# Tuning a nanobody against a bacterial mannose-6-phosphate isomerase

The nanobody covers a patch of strands and loops on its target, a bacterial mannose-6-phosphate isomerase of the cupin superfamily. Leucines, prolines and glycines share this surface with polar and acidic side chains. All structures and outcomes here are computed, not measured: effects on binding are predicted by assessing modelled interfaces.

Target sequence: MIHRATELETFAKEMFGGPGDVHFTKIVPAEGLAGKGRLFNIGLLKPGCAVGMHGHKGEMEIYYILEGHGLYNDNGTETPVGPGDVTVCPDGESHGLLNTGDTDLKMVALILFAQ

Starting nanobody: EVQLVESGGGLVQPGGSLRLSCAASGRTLSALLMAWYRQAPGKGRELVAGILRSGITFYADSVKGRFTISRDNAKNTLYLQMNSLRPEDTAVYYCAALVPNLRRSRPGRVPYDLYWGQGTLVTVSS

This is the structural model for those sequences.
Amino acid sequence: MIHRATELETFAKEMFGGPGDVHFTKIVPAEGLAGKGRLFNIGLLKPGCAVGMHGHKGEMEIYYILEGHGLYNDNGTETPVGPGDVTVCPDGESHGLLNTGDTDLKMVALILFAQ
Amino acid sequence: EVQLVESGGGLVQPGGSLRLSCAASGRTLSALLMAWYRQAPGKGRELVAGILRSGITFYADSVKGRFTISRDNAKNTLYLQMNSLRPEDTAVYYCAALVPNLRRSRPGRVPYDLYWGQGTLVTVSS
């Protein structure tokens, strides 16, 4: 099975009280993740937009930064991130991501169930 | 080296106003972000407001419409005007700056460093 780039579902959403919207592209929808996860998306944040602080329970989340520059909030600690960086929010922890650059921040987001 | 010094904190009654200042020294004109964060007792540090190099401003939902961030590049100073203060605004307020590290830059990659001030206490209490 092939999911063609021109047919991927896209949507925009305000995320967890963060500024602006995040524009998502579903890489593989949740039903296609074999019961192992619930989210495999590209996220696009315009300058000043954010995924607000949020926690995970029974699951973990990975961001893989493809383009742009941001601040990643790791349980209250702000850390600069850029292209090629990978963030991991384990089960029971909290994180957020802010685009601090002059260009779009693009990342891959993956949520896997803890078990 | 970048240094940030906050001032203007104090005790104020609910509904009152304060203006915070952050005097910056060093290379802050090149900063991608200047921002105010706050930390209430027993809580993590949270973003309050930011201003990007482009002039775009953004605010946490909890302060939108009450707080205004601004900068004066001639004075190298960041401001936070806080109106209609509430007891839940009680916190230590920190100035932050995200500044390029030109000594560690490579073709295709410019790293950034995040600098923090020492904080100024704001107490909102009857």
């Amino acid at each position: 099975m092939i999911h063609r780039a021109t047919e991927l579902e896209t949507f925009a959403k305000e995320m967890f009280g963060g500024p602006g919207d995040v524009h998502f592209t579903k890489i593989v929808p949740a039903e296609g993740l074999a019961g192992k996860g619930r989210l495999f998306n590209i996220g696009l944040l315009k300058p000043g937009c954010a995924v607000g602080m949020h926690g995970h329970k029974g699951e973990m989340e990975i961001y893989y930064i493809l383009e742009g520059h941001g601040l990643y909030n790791d349980n209250g600690t702000e850390t600069p991130v850029g292209p090629g960086d990978v963030t991991v929010c384990p089960d029971g922890e909290s994180h957020g991501l802010l685009n601090t650059g002059d260009t779009d921040l693009k990342m891959v987001a993956l949520i896997l169930f803890a078990q | 080296e970048v240094q940030l010094v906050e001032s203007g904190g104090g005790l104020v009654q609910p509904g009152g106003s304060l203006r915070l200042s952050c005097a910056a020294s060093g290379r802050t004109l090149s900063a991608l972000l200047m921002a105010w964060y706050r930390q209430a007792p027993g809580k993590g540090r949270e973003l309050v407001a930011g201003i990007l190099r482009s002039g775009i401003t953004f605010y946490a939902d909890s302060v939108k419409g009450r707080f205004t961030i601004s900068r004066d590049n001639a004075k190298n100073t960041l401001y936070l005007q806080m109106n209609s203060l509430r007891p839940e605004d009680t916190a230590v307020y920190y100035c932050a700056a995200l500044v390029p590290n030109l000594r560690r830059s490579r073709p295709g990659r410019v790293p950034y460093d995040l600098y923090w001030g020492q904080g100024t206490l704001v107490t909102v209490s009857s």

Residues are numbered sequentially along each chain, without an antibody numbering scheme. The starting nanobody is the first running best.

## Round 1

Q: Would Leu29Ser/Leu33Phe/Ile56Arg make the nanobody bind any differently from the running best?

A: Yes, it is predicted to bind far more weakly. In the running best, Leu33 of CDR1 rests on target Thr100, Ile56 of CDR2 grazes target Pro47, and Leu29 makes no lasting contact. The variant cannot be placed reliably on the target, so its contacts cannot show which replacement is responsible. The running best stays.

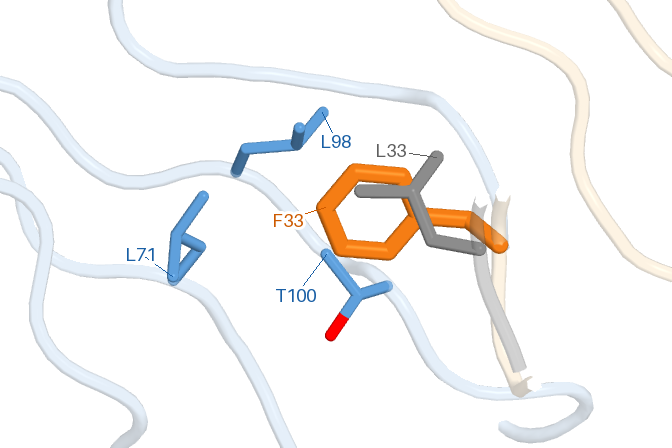
Leu33Phe is shown with the old side chain in gray, the new one in orange, and target Leu71, Leu98 and Thr100 in blue. Dashes in these pictures mark polar contacts in a single prediction; a bond that most other predictions lack is treated as absent in the text.

## Round 2

Q: What happens to binding if we go with Leu98Ile in the binder?

A: Predicted binding gets weaker, so leucine stays. This CDR3 leucine lies against target Leu71, Pro80 and Thr100, whereas isoleucine loses Pro80. Binder Tyr112 picks up that proline, but binder Leu114 parts from target Leu71. Since the two side chains are equal in size, the likely problem is shape: isoleucine branches closer to the backbone.

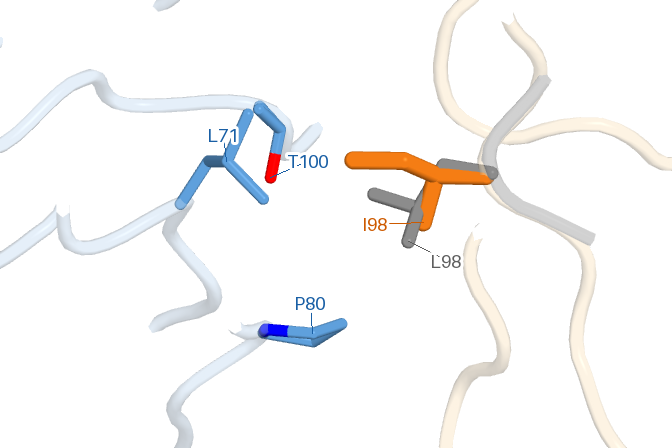
Binder Leu98Ile is shown with target Leu71, Pro80 and Thr100.

## Round 3

Q: How does Leu32Asn/Ser54Asn/Tyr59Ile affect recognition of the target?

A: Predicted recognition suffers greatly, and the set is dropped. All three original residues make only glancing contact: Leu32 of CDR1 with target Thr100, Gly101 and Asp102, and Ser54 and Tyr59 of CDR2 with target Asp102 and Pro19, respectively. No dependable bound arrangement emerges for the variant, and such light contacts do not explain so large a loss.

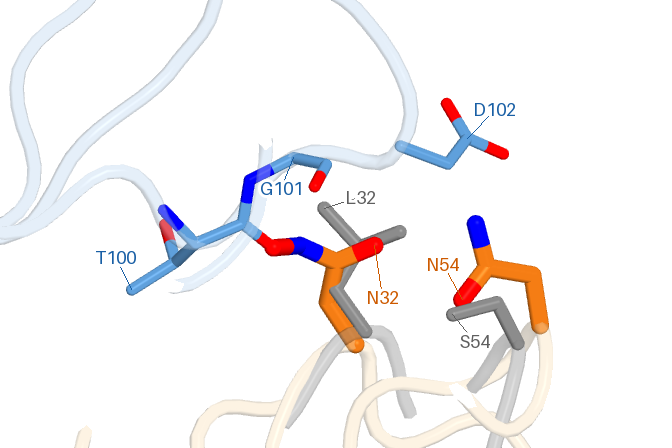
Leu32Asn and Ser54Asn are shown with target Thr100, Gly101 and Asp102.

## Round 4

Q: Would Leu33Thr/Leu52Tyr/Val110Leu change binding relative to the running best?

A: Yes, modelled binding is far weaker, and nothing is kept. Binder Leu52 in CDR2 sits against target Pro47 and Thr100, sharing the threonine with binder Leu33, while Val110 in CDR3 skims target His69. Tyrosine may crowd the shared site while threonine offers less nonpolar surface, but the variant's placement is too uncertain to confirm either idea.

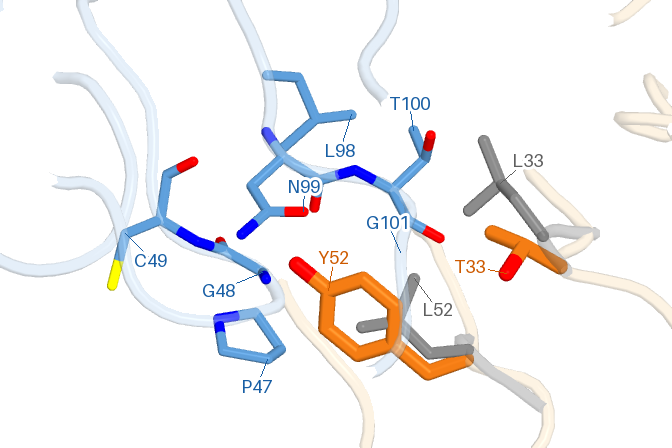
Leu52Tyr and Leu33Thr are laid onto the earlier design's pose, with target Pro47, Gly48, Cys49, Leu98, Asn99, Thr100 and Gly101.

## Round 5

Q: What happens to binding with Leu98Phe in the binder?

A: It is predicted to get much weaker, and leucine again stays. The leucine meets target Leu71, Pro80 and Thr100, but the phenylalanine variant finds no convincing fit. Together with the isoleucine result, this suggests that being hydrophobic is not enough here, and that the site suits leucine's particular size and shape.

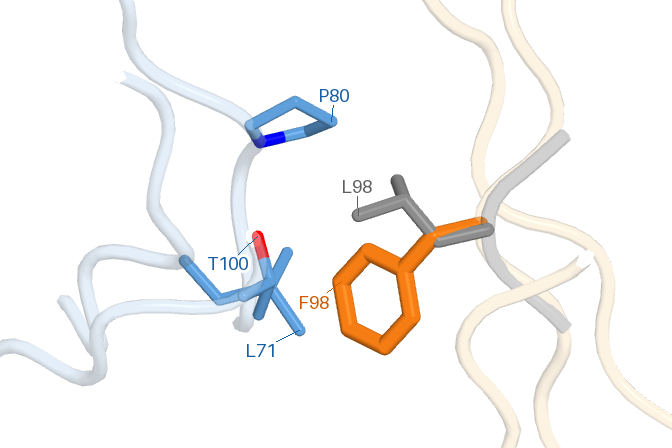
Binder Leu98Phe is laid onto the earlier design's pose, with target Leu71, Pro80 and Thr100.

## Round 6

Q: What is the effect of Phe58Trp/Arg109Trp/Leu114His on recognition?

A: Computed recognition falls sharply, so the running best stands. Phe58 in CDR2 covers target Pro19, Gly48 and Leu98. In CDR3, Arg109 forms a salt bridge with target Asp85 and a hydrogen bond to the backbone of target Pro83, while Leu114 leans on target Leu71 and Glu78. Tryptophan cannot supply that salt bridge, though with three replacements and no trustworthy complex, the cause remains open.

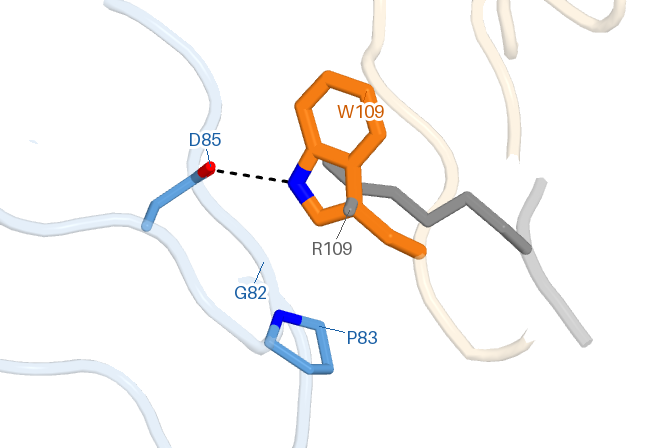
Arg109Trp is shown with target Gly82, Pro83 and Asp85.

## Round 7

Q: Would Arg109Ile alone make any difference to binding?

A: Yes, expected binding is far weaker, and arginine is retained. Isoleucine has no charge to pair with target Asp85 and no side-chain donor for the backbone of target Pro83. The variant has no well-defined position on the target. Because this replacement comes alone, it points to the arginine's polar interactions as an anchor.

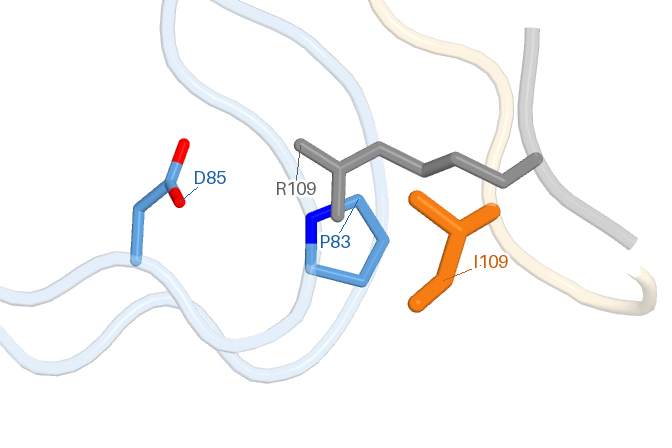
Arg109Ile is shown with target Pro83 and Asp85.

## Round 8

Q: What happens to binding if we choose Leu29Ser/Pro111Asp/Tyr112Phe?

A: Predicted binding gets much weaker, and the set is discarded. Of the original residues, only Tyr112 in CDR3 has a steady partner, target His69. Phenylalanine removes its hydroxyl, and aspartate at binder position 111 could loosen the loop or add unwelcome charge near an acidic surface. These remain guesses, since the variant yields no reliable complex.

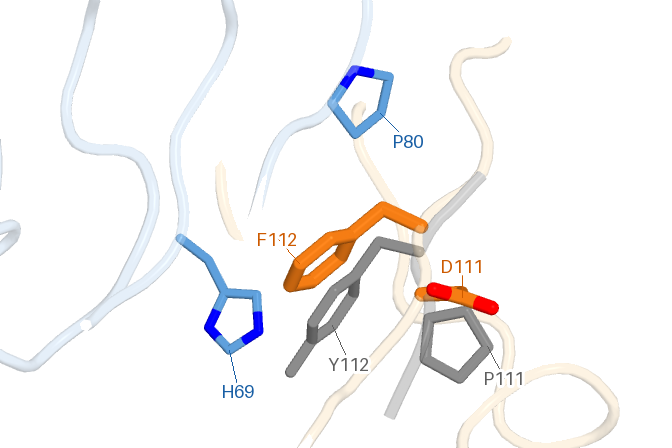
Tyr112Phe and Pro111Asp are shown with target His69 and Pro80.

## Round 9

Q: How does Leu32Met/Ile56Leu/Phe58Val/Leu114Met bear on recognition?

A: Modelled recognition suffers badly, and none of the four is kept. Binder Leu32 and Ile56 only brush the target, whereas Phe58 spans target Pro19, Gly48 and Leu98, and Leu114 meets target Leu71 and Glu78. Valine may be too short to stand in for the ring, but it is not tested alone and the new contacts are uncertain.

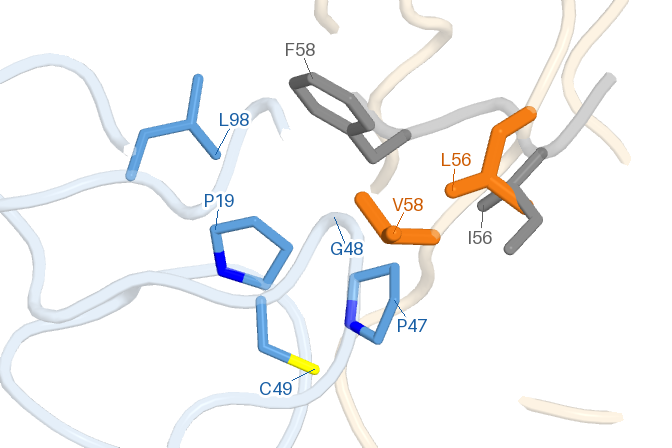
Phe58Val and Ile56Leu are shown with target Pro19, Pro47, Gly48, Cys49 and Leu98.

## Round 10

Q: Would Leu33His/Ser54Asn/Phe58His/Tyr112Ser alter how the nanobody binds?

A: Yes, it is predicted to bind far more weakly, leaving the running best unchanged. Binder Leu33 on target Thr100, Phe58 on the patch around target Pro19, and Tyr112 on target His69 all give way to more polar residues. Binder Ser54 has little contact to lose. Reduced nonpolar packing is a plausible cause, although the variant settles into no clear orientation.

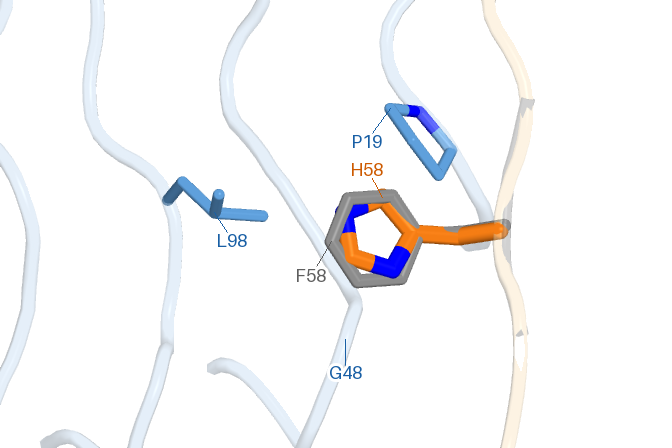
Phe58His is laid onto the earlier design's pose, with target Pro19, Gly48 and Leu98.

## Round 11

Q: What happens to binding if we go with Leu32Gln/Phe58Leu/Val110Ile?

A: Predicted binding improves, and this becomes the running best. Where leucine only grazed the target, binder Gln32 hydrogen-bonds to target Asp102 and the backbone of Thr100, a natural role for an amide beside a polar loop. Binder Ile110 turns a faint touch on target His69 into close contact and a backbone hydrogen bond. Binder Leu58 keeps target Pro19 and Gly48 but loses target Leu98.

Elsewhere, binder Arg109 gains target Gly82, binder Tyr112 gains target Pro80, and binder Leu114 loses target Leu71. The new hydrogen bonds may outweigh the losses, but no single replacement can take the credit.

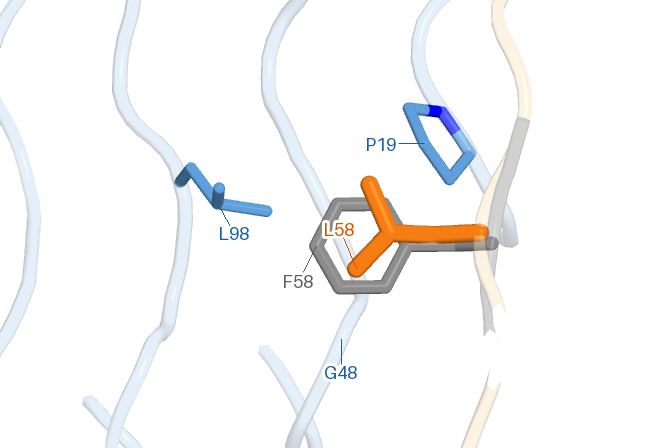
Phe58Leu is shown with target Pro19, Gly48 and Leu98.

## Round 12

Q: What does Gln32Thr/Gly108Met/Arg109Ala/Ile110Thr do to recognition?

A: Predicted recognition suffers heavily, so the round 11 design stays. Binder Thr32 keeps the bond to the backbone of target Thr100 but loses Asp102. Ala109 gives up target Gly82, Pro83 and the Asp85 salt bridge, and Met108 loses glycine's slight contact with target His69 and Pro83.

Binder residue 110 moves from target His69 to Pro80 and Val81, while binder Pro111 takes over His69 and binder Leu33 closes on target Thr100. CDR3 seems to have slipped, perhaps for want of its arginine.

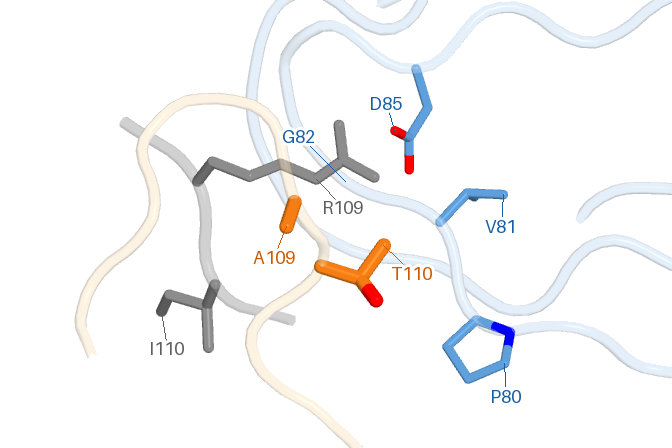
Arg109Ala and Ile110Thr are shown with target Pro80, Val81, Gly82 and Asp85, the old binder laid onto the new pose.

## Round 13

Q: Would Leu33Tyr/Ile56Glu/Arg109Tyr/Ile110Gln bind any differently from the running best?

A: Yes, computed binding is far weaker, and the variant is set aside. Binder Leu33 and Ile56 are only lightly engaged in the running best, but Arg109 pairs with target Asp85 and Ile110 holds target His69. Losing the salt bridge would fit round 7, although the variant cannot be positioned with confidence and the other replacements may contribute.

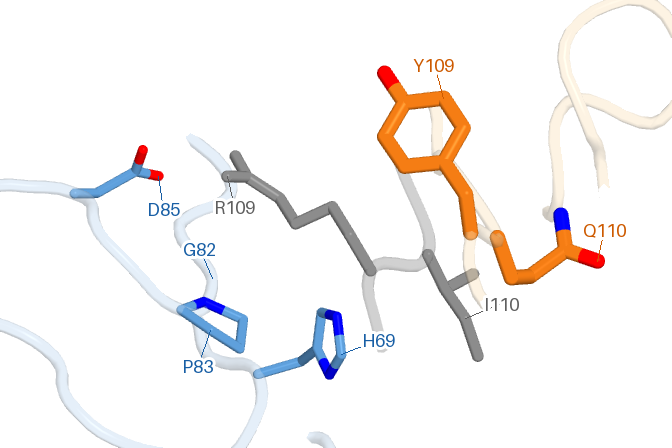
Arg109Tyr and Ile110Gln are laid onto the earlier design's pose, with target His69, Gly82, Pro83 and Asp85.

## Round 14

Q: What happens to binding with Pro111Val?

A: It is predicted to improve, and valine joins the running best. Neither residue at this CDR3 position touches the target consistently, so contacts do not explain the gain. Releasing proline's backbone constraint might help the neighbouring binder residues Ile110 and Tyr112 settle.

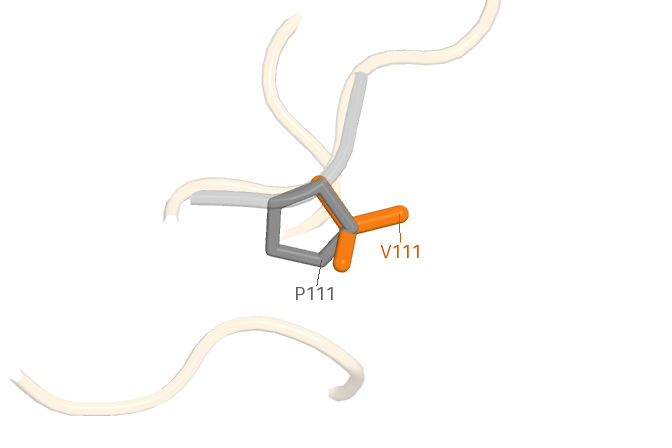
Pro111Val is shown with no target residue close enough to be drawn.

## Round 15

Q: How does Ile56Arg/Leu58Phe/Leu102Pro/Gly108Lys affect recognition?

A: Predicted recognition improves, and all four are carried forward. Binder Arg56 lies against target Pro47, which isoleucine only skimmed. Binder Leu58, by now touching target Pro19 and Leu98, reverts to a phenylalanine that also reaches Gly48. In CDR3, position 102 still has no steady contact, and Lys108 just brushes target Pro83.

In the binder's framework, Leu47 gains target Pro19 and Leu98, while Tyr37 loses a hydrogen bond to target Glu78. Fuller nonpolar coverage and added positive charge near an acidic surface may both help, but their effects are not separated.

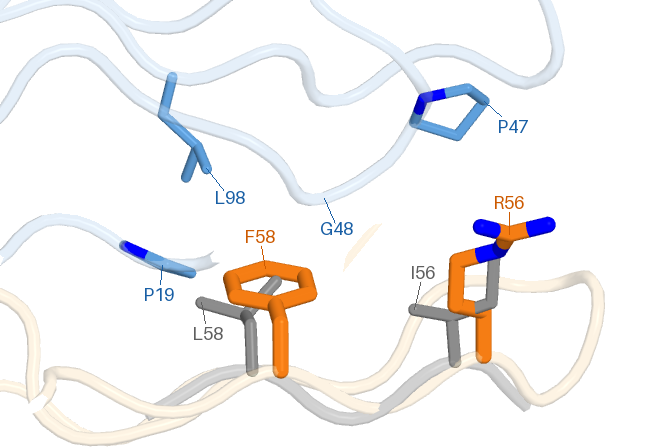
Leu58Phe and Ile56Arg are shown with target Pro19, Pro47, Gly48 and Leu98.

## The resulting design

The overall best is the round 15 design: EVQLVESGGGLVQPGGSLRLSCAASGRTLSAQLMAWYRQAPGKGRELVAGILRSGRTFYADSVKGRFTISRDNAKNTLYLQMNSLRPEDTAVYYCAALVPNPRRSRPKRIVYDLYWGQGTLVTVSS

It differs from the start by Leu32Gln/Ile56Arg/Leu102Pro/Gly108Lys/Val110Ile/Pro111Val. It is predicted to bind far better than the starting nanobody, and its interface is modelled with confidence.

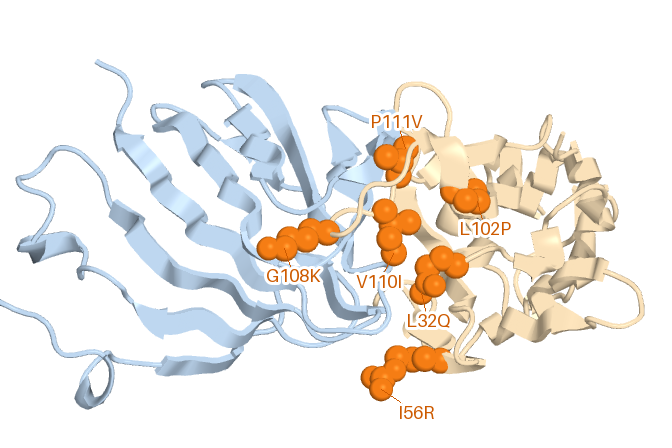
The whole final complex is shown with the target in pale blue, the binder in pale orange, and side chains that differ from the start as orange spheres.

## What this target wants from a binder

The predictions most clearly favor arginine at binder position 109, paired with target Asp85, and leucine at binder position 98, fitted against target Leu71, Pro80 and Thr100. They also prefer valine to proline at position 111. Each of these is tested by a single replacement.

Grouped replacements give less direct support for binder Gln32 bonding to target Thr100 and Asp102, Ile110 on target His69, and Arg56 on target Pro47. Binder position 58 appears to want phenylalanine or leucine over the patch around target Pro19. The best model also retains binder Leu52 on target Pro47 and Thr100, Arg53 in a salt bridge with target Asp102, Tyr112 on target His69 and Pro80, and binder Tyr37, Leu114 and Trp116 around target Glu78.

The predictions argue against removing the binder's Arg109 or exchanging its Leu98 for isoleucine or phenylalanine. Replacing binder Leu33 or Tyr112, or putting tryptophan, valine or histidine at position 58, also looks risky, though these changes appear only alongside others.